# Side-chain swaps in an antibody against an S1 motif domain

The target is the S1 motif domain of polyribonucleotide nucleotidyltransferase from Koribacter versatilis: GKTYLGTVTRLADFGAFVEILPGTDGLLHISEVAEHRIKDVKDELHEGDQVLVKVLAVDGNRIKLSRK

The starting binder is an antibody Fv: VH: EVQLVQSGAEVKKPGSSVKVSCKASGGSFRYSAISWVRQAPGQGLEWMGGIITFLGTTNYAQKFQGRVTITADESTSTAYMELSSLRSEDTAVYYCARQPAEDEKQEYPSWGQGTLVTVSS VL: NFMLTQPHSVSESPGKTVTISCTRSSGSIGIIFVYWYQQRPGSAPTTVIYRDTERASGVPDRFSGSIDSSSNSASLTISGLKTEDEADYYCQSYDNDKLIYVFGGGTKLTVL

Co-folded model of the target and the binder:
Amino acid sequence: GKTYLGTVTRLADFGAFVEILPGTDGLLHISEVAEHRIKDVKDELHEGDQVLVKVLAVDGNRIKLSRK
Amino acid sequence: EVQLVQSGAEVKKPGSSVKVSCKASGGSFRYSAISWVRQAPGQGLEWMGGIITFLGTTNYAQKFQGRVTITADESTSTAYMELSSLRSEDTAVYYCARQPAEDEKQEYPSWGQGTLVTVSS
Amino acid sequence: NFMLTQPHSVSESPGKTVTISCTRSSGSIGIIFVYWYQQRPGSAPTTVIYRDTERASGVPDRFSGSIDSSSNSASLTISGLKTEDEADYYCQSYDNDKLIYVFGGGTKLTVL
């Protein structure tokens, strides 16, 4: 549930990968990018963007993020 | 170029299970999504389910919920689909397809060659 | 959840133009990406069009994809038809609400 200021490192049709700490990535799924529906992640986010994200779940090194 | 190589054809009896593998090369397995799609003889493509590799998160078509399990092994860049309680109508060619991240040279899905699974007594 | 409906078959002569439709049953076609796959007999599908309009590497520019919001459909258009274009064509999209993939029923293209 903690919030981080992360950096967008990669985009995919299913979401964005965000580095929240050095060497630590999470996935911001397209369904978690905004309250409204998103067709294209590039309409909301770009590589290098600084985004405020909340950690929804951690399973080992698998980190689920949200901007909601 | 991303390549997906699937395991070989299988002949199975009703009631048994089958596990098909899909090994990816030439791209990032970690940052991709893998779908499994089947095609019965003379029929169209039918999505069974998929996995977002990074999270290990799976989604399954309702028709297959409870019978299908999809997994991924990042260390070998291999996804697996296991279908249990096989019936004759499960006879089909099973394909894997990979959706890459947008920063890869190939930004569109790649398909495996297919694996024929025949269910007969 | 929604369905994608394609004609069962289409046919046209070499050198002519054919359009294969892909109509979404509910919800707007414009809020989802549509992909098009070609499958020749005995072969795995290959990607022809991705993200509505983008051609995959090696696909000739006579293949094009489009979206028509008024008919709530996507289309694959093939101009300058060649006999090698004879194949099955599938449209496919992703349901962001259900997090599932949806395929059209497929269209058999015959080149006479």
């Amino acid at each position: 549930g903690k919030t981080y200021l992360g950096t967008v490192t990669r985009l995919a049709d299913f979401g964005a990968f965000v580095e929240i700490l050095p060497g630590t990535d999470g996935l911001l799924h397209i369904s978690e990018v905004a309250e409204h529906r998103i067709k294209d992640v590039k309409d909301e986010l770009h590589e290098g963007d600084q985004v405020l994200v909340k950690v929804l779940a951690v399973d080992g090194n698998r980190i689920k993020l949200s901007r909601k | 170029e991303v390549q997906l190589v699937q395991s070989g054809a299988e002949v199975k009896k009703p009631g048994s299970s089958v596990k098909v593998s899909c090994k990816a090369s030439g791209g990032s397995f970690r940052y991709s999504a893998i779908s499994w799609v089947r095609q019965a003889p003379g029929q169209g493509l039918e999505w069974m389910g998929g996995i977002i590799t990074f999270l290990g998160t799976t989604n399954y078509a309702q028709k297959f919920q409870g019978r299908v399990t999809i997994t991924a092994d990042e260390s070998t860049s291999t996804a697996y689909m296991e279908l249990s309680s096989l019936r004759s109508e499960d006879t089909a060619v099973y394909y894997c397809a990979r959706q890459p991240a947008e920063d890869e040279k190939q930004e569109y899905p790649s398909w495996g060659q297919g694996t024929l699974v025949t269910v007969s007594s | 959840n929604f369905m994608l409906t394609q004609p069962h078959s289409v046919s046209e002569s070499p050198g002519k133009t054919v359009t294969i439709s892909c109509t979404r049953s509910s919800g707007s076609i414009g809020i989802i990406f549509v992909y098009w796959y070609q499958q020749r007999p005995g072969s795995a599908p290959t990607t022809v069009i991705y993200r509505d309009t983008e051609r995959a590497s090696g696909v000739p520019d006579r293949f094009s994809g489009s979206i028509d919001s008024s008919s709530n459909s996507a289309s694959l258009t093939i101009s300058g038809l060649k006999t090698e274009d004879e194949a099955d064509y599938y449209c496919q999209s992703y349901d962001n609400d259900k997090l599932i993939y949806v395929f059209g029923g497929g269209t058999k293209l015959t080149v006479l």

Antibody residues carry H: or L: for the heavy or light chain, and target residues have no prefix. Numbering runs sequentially along each chain. Every structure and binding change here is a computed prediction, unconfirmed by measurement.

The site has a hydrophobic patch, F14, F17 and L27, covered largely by CDR-H2. CDR-H3 lies against R10, L11, A12 and K42, while the light chain faces a charged surface that includes D13, R37, K39 and D40. Each round starts from the best design so far, the parent.

## H:Y31 to F, L:N96 to D

Is predicted binding preserved, improved or reduced by Y to F at position H:31 and N to D at position L:96? Preserved, so the parent stays.

Phenylalanine still rests against R10 and F17 but lacks the hydroxyl that bonded to D25. L:D96 trades a hydrogen bond to the I38 backbone for a salt bridge with R37. These changes may be minor, or may cancel.

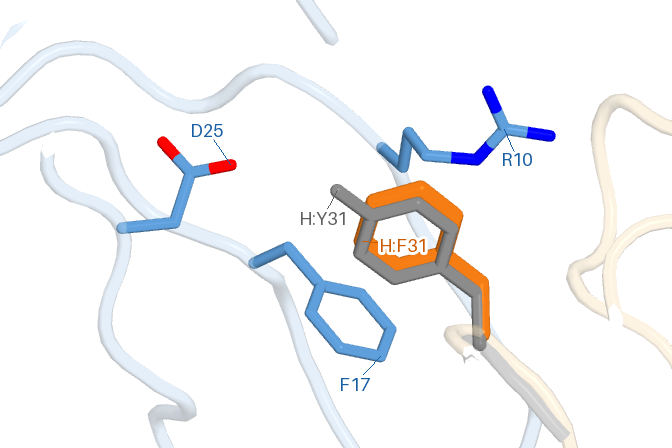
Y to F at position H:31, with the old side chain gray, the new one orange, and target residues R10, F17 and D25 blue. These views use one predicted model apiece and draw its polar contacts as dashes; the description keeps to bonds found in a majority of the models.

## H:Q99 to D, L:I31 to G

What is the predicted binding consequence of Q to D at position H:99 and I to G at position L:31? None.

H:99 gives up its hydrogen bond to D13, and L:I31 was only grazing R37 and K39. Neither original side chain seems essential, but the parent stays.

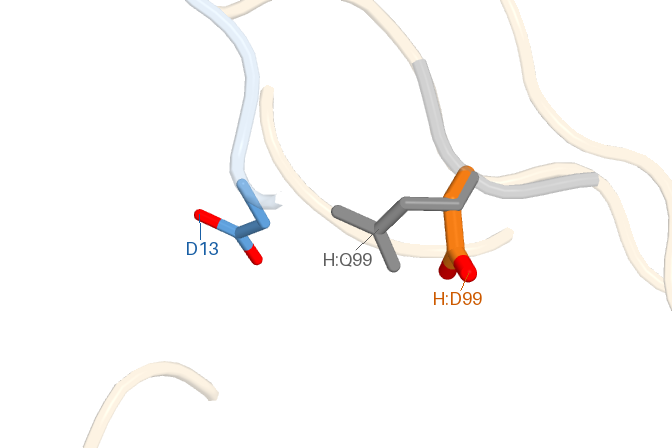
Q to D at position H:99, beside target D13.

## H:F54 to W, L:G30 to Y

Would F to W at position H:54 and G to Y at position L:30 tighten or loosen the modelled grip? Loosen it greatly.

In the parent, H:F54 nestles against F17, D25, G26 and L27, and the L:G30 backbone bonds to K39. The variant cannot be placed reliably on the target, so crowding by either larger ring is only a guess.

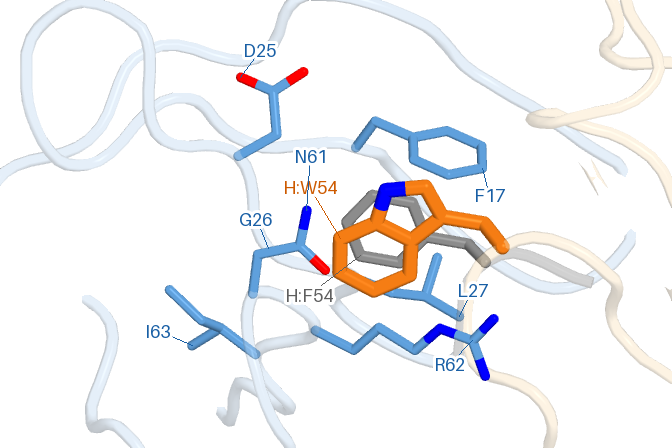
F to W at position H:54, among target F17, D25, G26 and L27.

## L:G30 to S, L:I31 to G, L:I32 to Y

Does predicted binding hold, rise or fall after G to S at position L:30, I to G at L:31 and I to Y at L:32? It rises sharply, and this becomes the parent.

L:Y32 lies against R37, whereas isoleucine only brushed K39. The L:G31 backbone now bonds to R37, L:S30 keeps the backbone bond to K39, and the R37 salt bridge passes from L:D97 to L:D95. An aromatic face suits arginine's flat cation, and glycine may help the loop settle, though no swap is isolated.

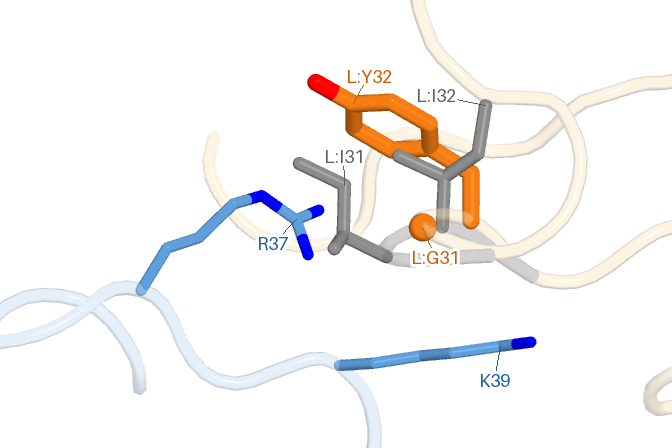
I to G at position L:31 and I to Y at L:32, with target R37 and K39.

## L:R51 to T, L:D52 to L, L:L99 to G

What is the expected effect on binding of R to T at position L:51, D to L at L:52 and L to G at L:99? A steep decline.

The parent's L:R51 forms salt bridges with D13 and D40, L:D52 pairs with K39, and L:L99 just skims F14. Losing the complementary charges is a plausible cause, but there is no trustworthy structure of the variant to check.

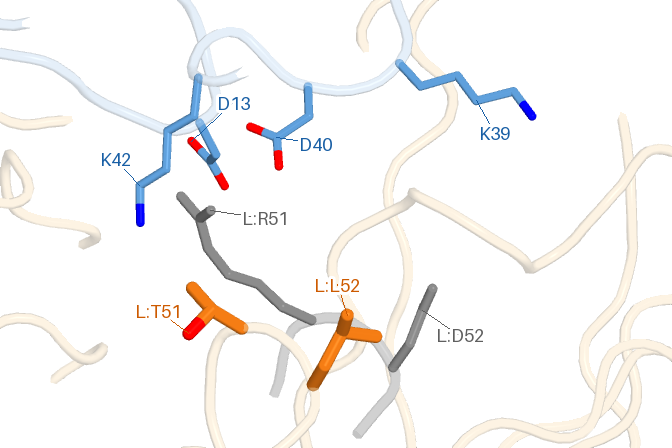
R to T at position L:51 and D to L at L:52, with target D13, K39, D40 and K42.

## H:Y31 to H, H:G56 to Y

Would Y to H at position H:31 and G to Y at position H:56 tighten or loosen the predicted grip? Probably neither, and the parent stays.

Histidine keeps a ring against R10 and F17, hydrogen bonding to R10 in place of D25. H:Y56 makes fuller contact with R62, without evident net benefit.

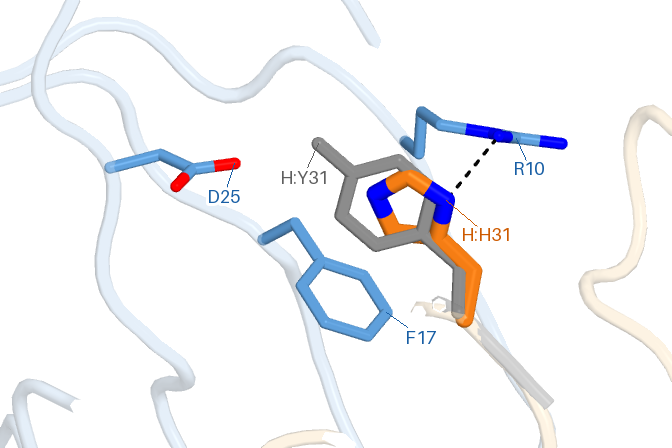
Y to H at position H:31, near target R10, F17 and D25.

## H:S32 to D, L:F33 to P

Is computed binding preserved, improved or reduced following S to D at position H:32 and F to P at position L:33? Reduced.

H:32 hardly reaches F14 either way. Proline keeps the contact with K39 but loses D40, and the salt bridge from L:D95 to R37 disappears. Proline may distort the loop, though the added heavy-chain charge could also contribute.

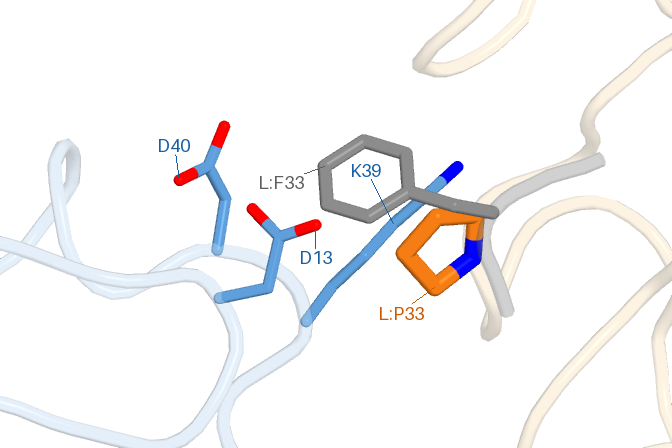
F to P at position L:33, near target D13, K39 and D40.

## H:A33 to Y, L:L99 to F

Which word describes the predicted binding effect of A to Y at position H:33 and L to F at position L:99? Decline.

H:Y33 meets F14 as alanine did, and L:F99 now presses against F14, H29 and I30. Elsewhere, H:F54 loses R62, L:Y94 loses D13 and L:D95 loses R37. Extra bulk around F14 may push the partners out of register.

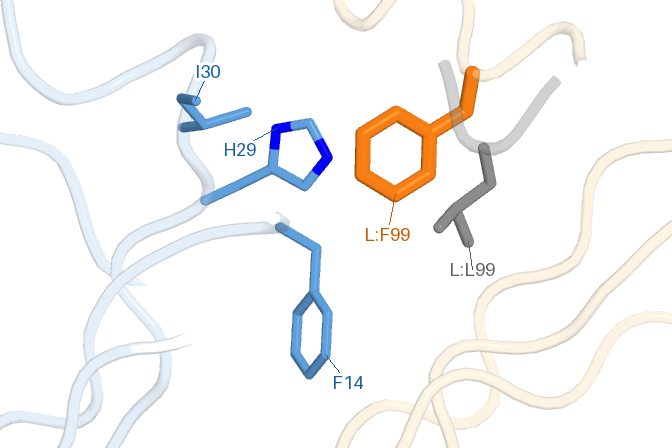
L to F at position L:99, with target F14, H29 and I30.

## H:F54 to E, L:Y32 to D

Does the modelled grip tighten or loosen with F to E at position H:54 and Y to D at position L:32? It loosens greatly.

Glutamate keeps F17 but loses the ring's fit over G26 and L27, and brings negative charge close to D25. L:D32 replaces aromatic contact with a salt bridge to R37, which does not rescue the pair.

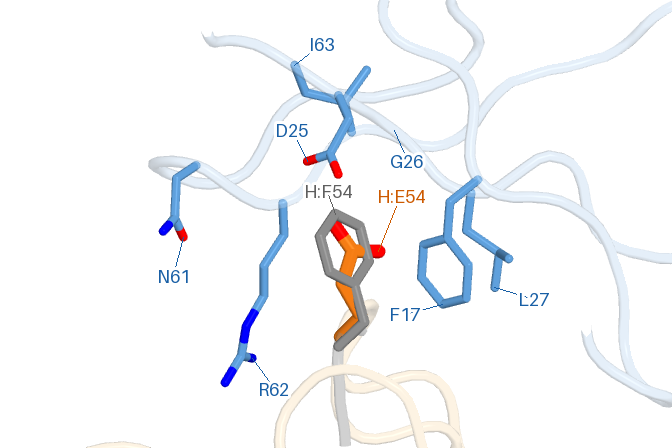
F to E at position H:54, among target F17, D25, L27 and R62.

## H:A33 to G, L:Y94 to E, L:D97 to L

What binding change is predicted for A to G at position H:33, Y to E at L:94 and D to L at L:97? Essentially none, so the parent stays.

All three positions lose contact: H:33 with F14, L:94 with D13, and L:97 with H29, I30 and S31, leaving at most a light touch. New hydrogen bonds from L:N96 to R37 and L:K98 to K39 may compensate.

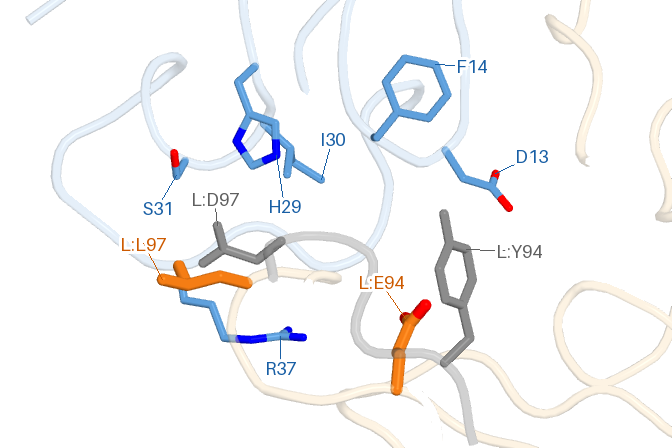
D to L at position L:97 and Y to E at L:94, with target D13, H29, I30 and S31.

## H:F54 to E, L:R51 to K

Is predicted binding kept, strengthened or weakened by F to E at position H:54 and R to K at position L:51? Greatly weakened.

Glutamate again sits near D25 and gives up most of the ring's contacts. Lysine keeps the salt bridge to D13 but misses D40. Both variants carrying H:E54 fare badly, which casts suspicion on it without isolating it.

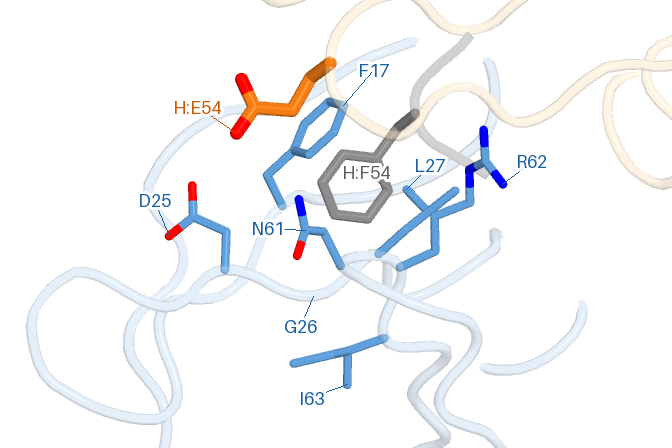
F to E at position H:54, beside target F17, D25, G26 and L27.

## H:Y31 to D, L:Y35 to E

What follows for computed binding from Y to D at position H:31 and Y to E at position L:35? Decline.

H:D31 still touches R10 and F17 and gains a salt bridge with R10, but the D25 hydrogen bond goes. L:E35 loses the bond to D13, plausibly because a carboxylate cannot replace tyrosine as a donor. Either swap could be responsible.

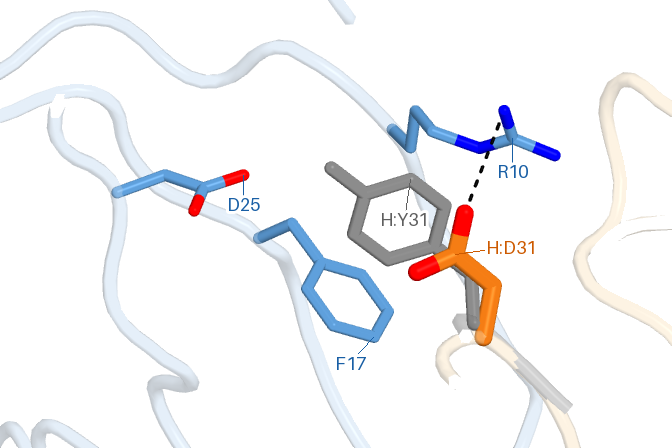
Y to D at position H:31, with target R10, F17 and D25.

## H:Q99 to N, L:L99 to P

Would Q to N at position H:99 and L to P at position L:99 tighten or loosen the predicted grip? Tighten it, and both swaps join the parent.

The shorter asparagine loses the hydrogen bond to D13, and proline makes no lasting contact where leucine skimmed F14. The R37 salt bridge returns from L:D95 to L:D97. These contacts do not explain the gain.

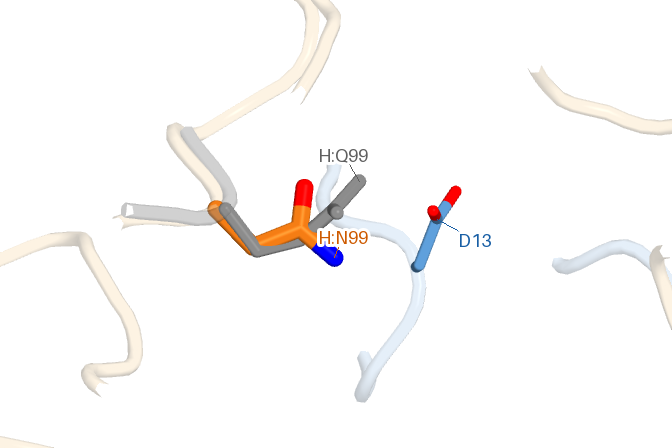
Q to N at position H:99, beside target D13.

## L:Y32 to I, L:F33 to I, L:Y94 to L

Does expected binding hold, rise or fall after Y to I at position L:32, F to I at L:33 and Y to L at L:94? It falls sharply.

L:I32 leaves R37, and the backbone bonds from L:S30 to K39 and L:G31 to R37 vanish. L:I33 still reaches K39 and D40, while L:94 is marginal before and after. That pattern points toward losing L:Y32 as the main cost, without proving it.

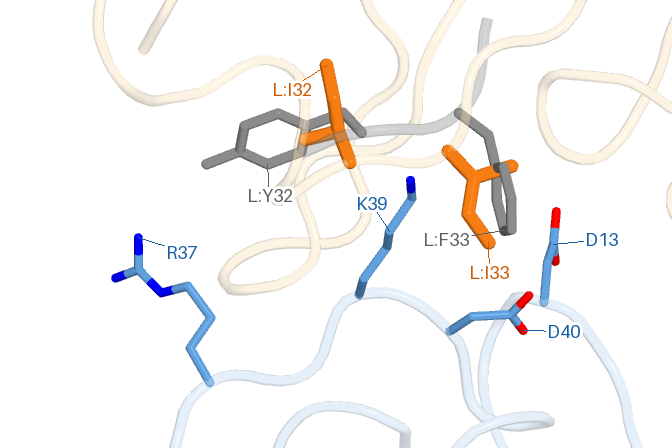
F to I at position L:33 and Y to I at L:32, with target R37, K39 and D40.

## H:L55 to T, L:Y32 to K, L:F33 to W

What is the predicted binding consequence of L to T at position H:55, Y to K at L:32 and F to W at L:33? A large decline.

Threonine keeps L27 and K64 but loses R62. L:K32 puts positive charge beside R37, and the L:G31 backbone bond to that arginine breaks. Tryptophan retains K39 and D40 and adds a hydrogen bond, so repulsion and lost packing seem the likelier causes.

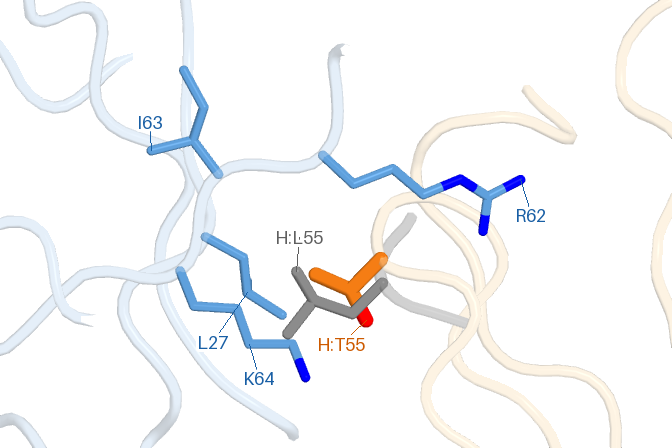
L to T at position H:55, near target L27, R62 and K64.

## H:E102 to L, L:P99 to D

Would E to L at position H:102 and P to D at position L:99 tighten or loosen the modelled grip? Tighten it, and both swaps are kept.

Leucine preserves the backbone hydrogen bond with L11 and the contacts with L11, A12 and K42, while removing a negative charge near D13 and D40. L:D99 hydrogen bonds to H29, where proline offered no steady contact. Reduced repulsion and the new bond may both help.

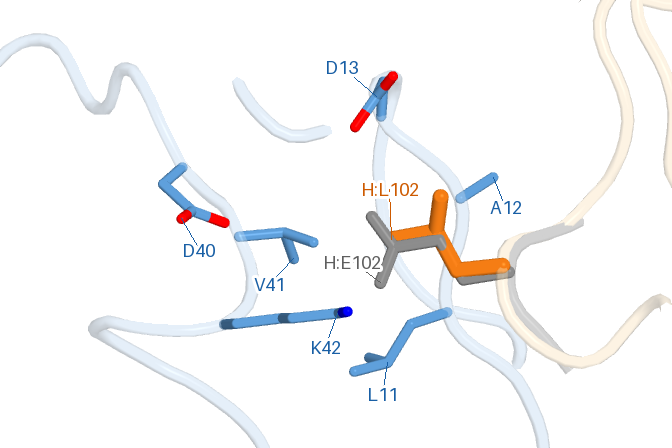
E to L at position H:102, with target L11, A12, D13, D40 and K42.

## What this target wants from a binder

The best design comes from that last round: VH: EVQLVQSGAEVKKPGSSVKVSCKASGGSFRYSAISWVRQAPGQGLEWMGGIITFLGTTNYAQKFQGRVTITADESTSTAYMELSSLRSEDTAVYYCARNPALDEKQEYPSWGQGTLVTVSS VL: NFMLTQPHSVSESPGKTVTISCTRSSGSISGYFVYWYQQRPGSAPTTVIYRDTERASGVPDRFSGSIDSSSNSASLTISGLKTEDEADYYCQSYDNDKDIYVFGGGTKLTVL

It differs from the start by H:N99, H:L102, L:S30, L:G31, L:Y32 and L:D99. Its predicted binding is far better, and its interface is modelled with confidence.

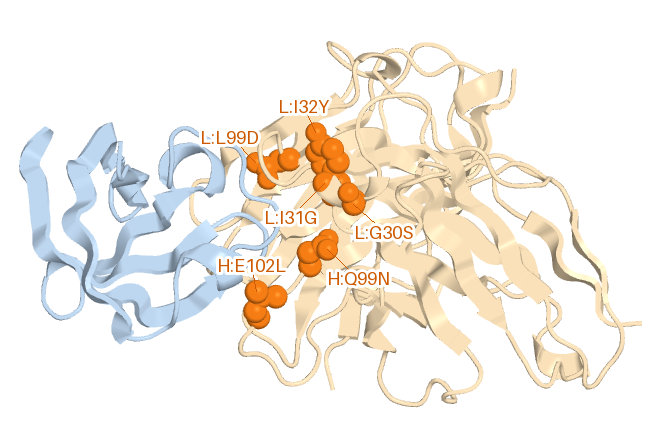
The final complex, with the target pale blue, the binder pale orange and side chains that differ from the start as orange spheres.

Because swaps come in groups, preferences at single positions are inferences. On the hydrophobic patch, the predictions favor phenylalanine at H:54 over F17 and L27, leucine beside it at H:55, and a small residue at H:33 against F14. H:31 accepts tyrosine, phenylalanine or histidine.

On the charged surface, they favor serine, glycine and tyrosine at L:30 to L:32, holding R37 and K39 through the backbone and the ring, with L:F33 against K39 and D40. They also favor matched polar partners: L:R51 for D13 and D40, L:D52 for K39, and L:Y35 for D13. Uncharged leucine at H:102 does well alongside aspartate at L:99, which reaches H29.

The predictions disfavor an acid at H:54, losing the ring at L:32, proline at L:33, stripping the CDR-L2 charges, and crowding F14 with large rings. An added salt bridge or contact is no guarantee of stronger predicted binding when the surrounding fit suffers.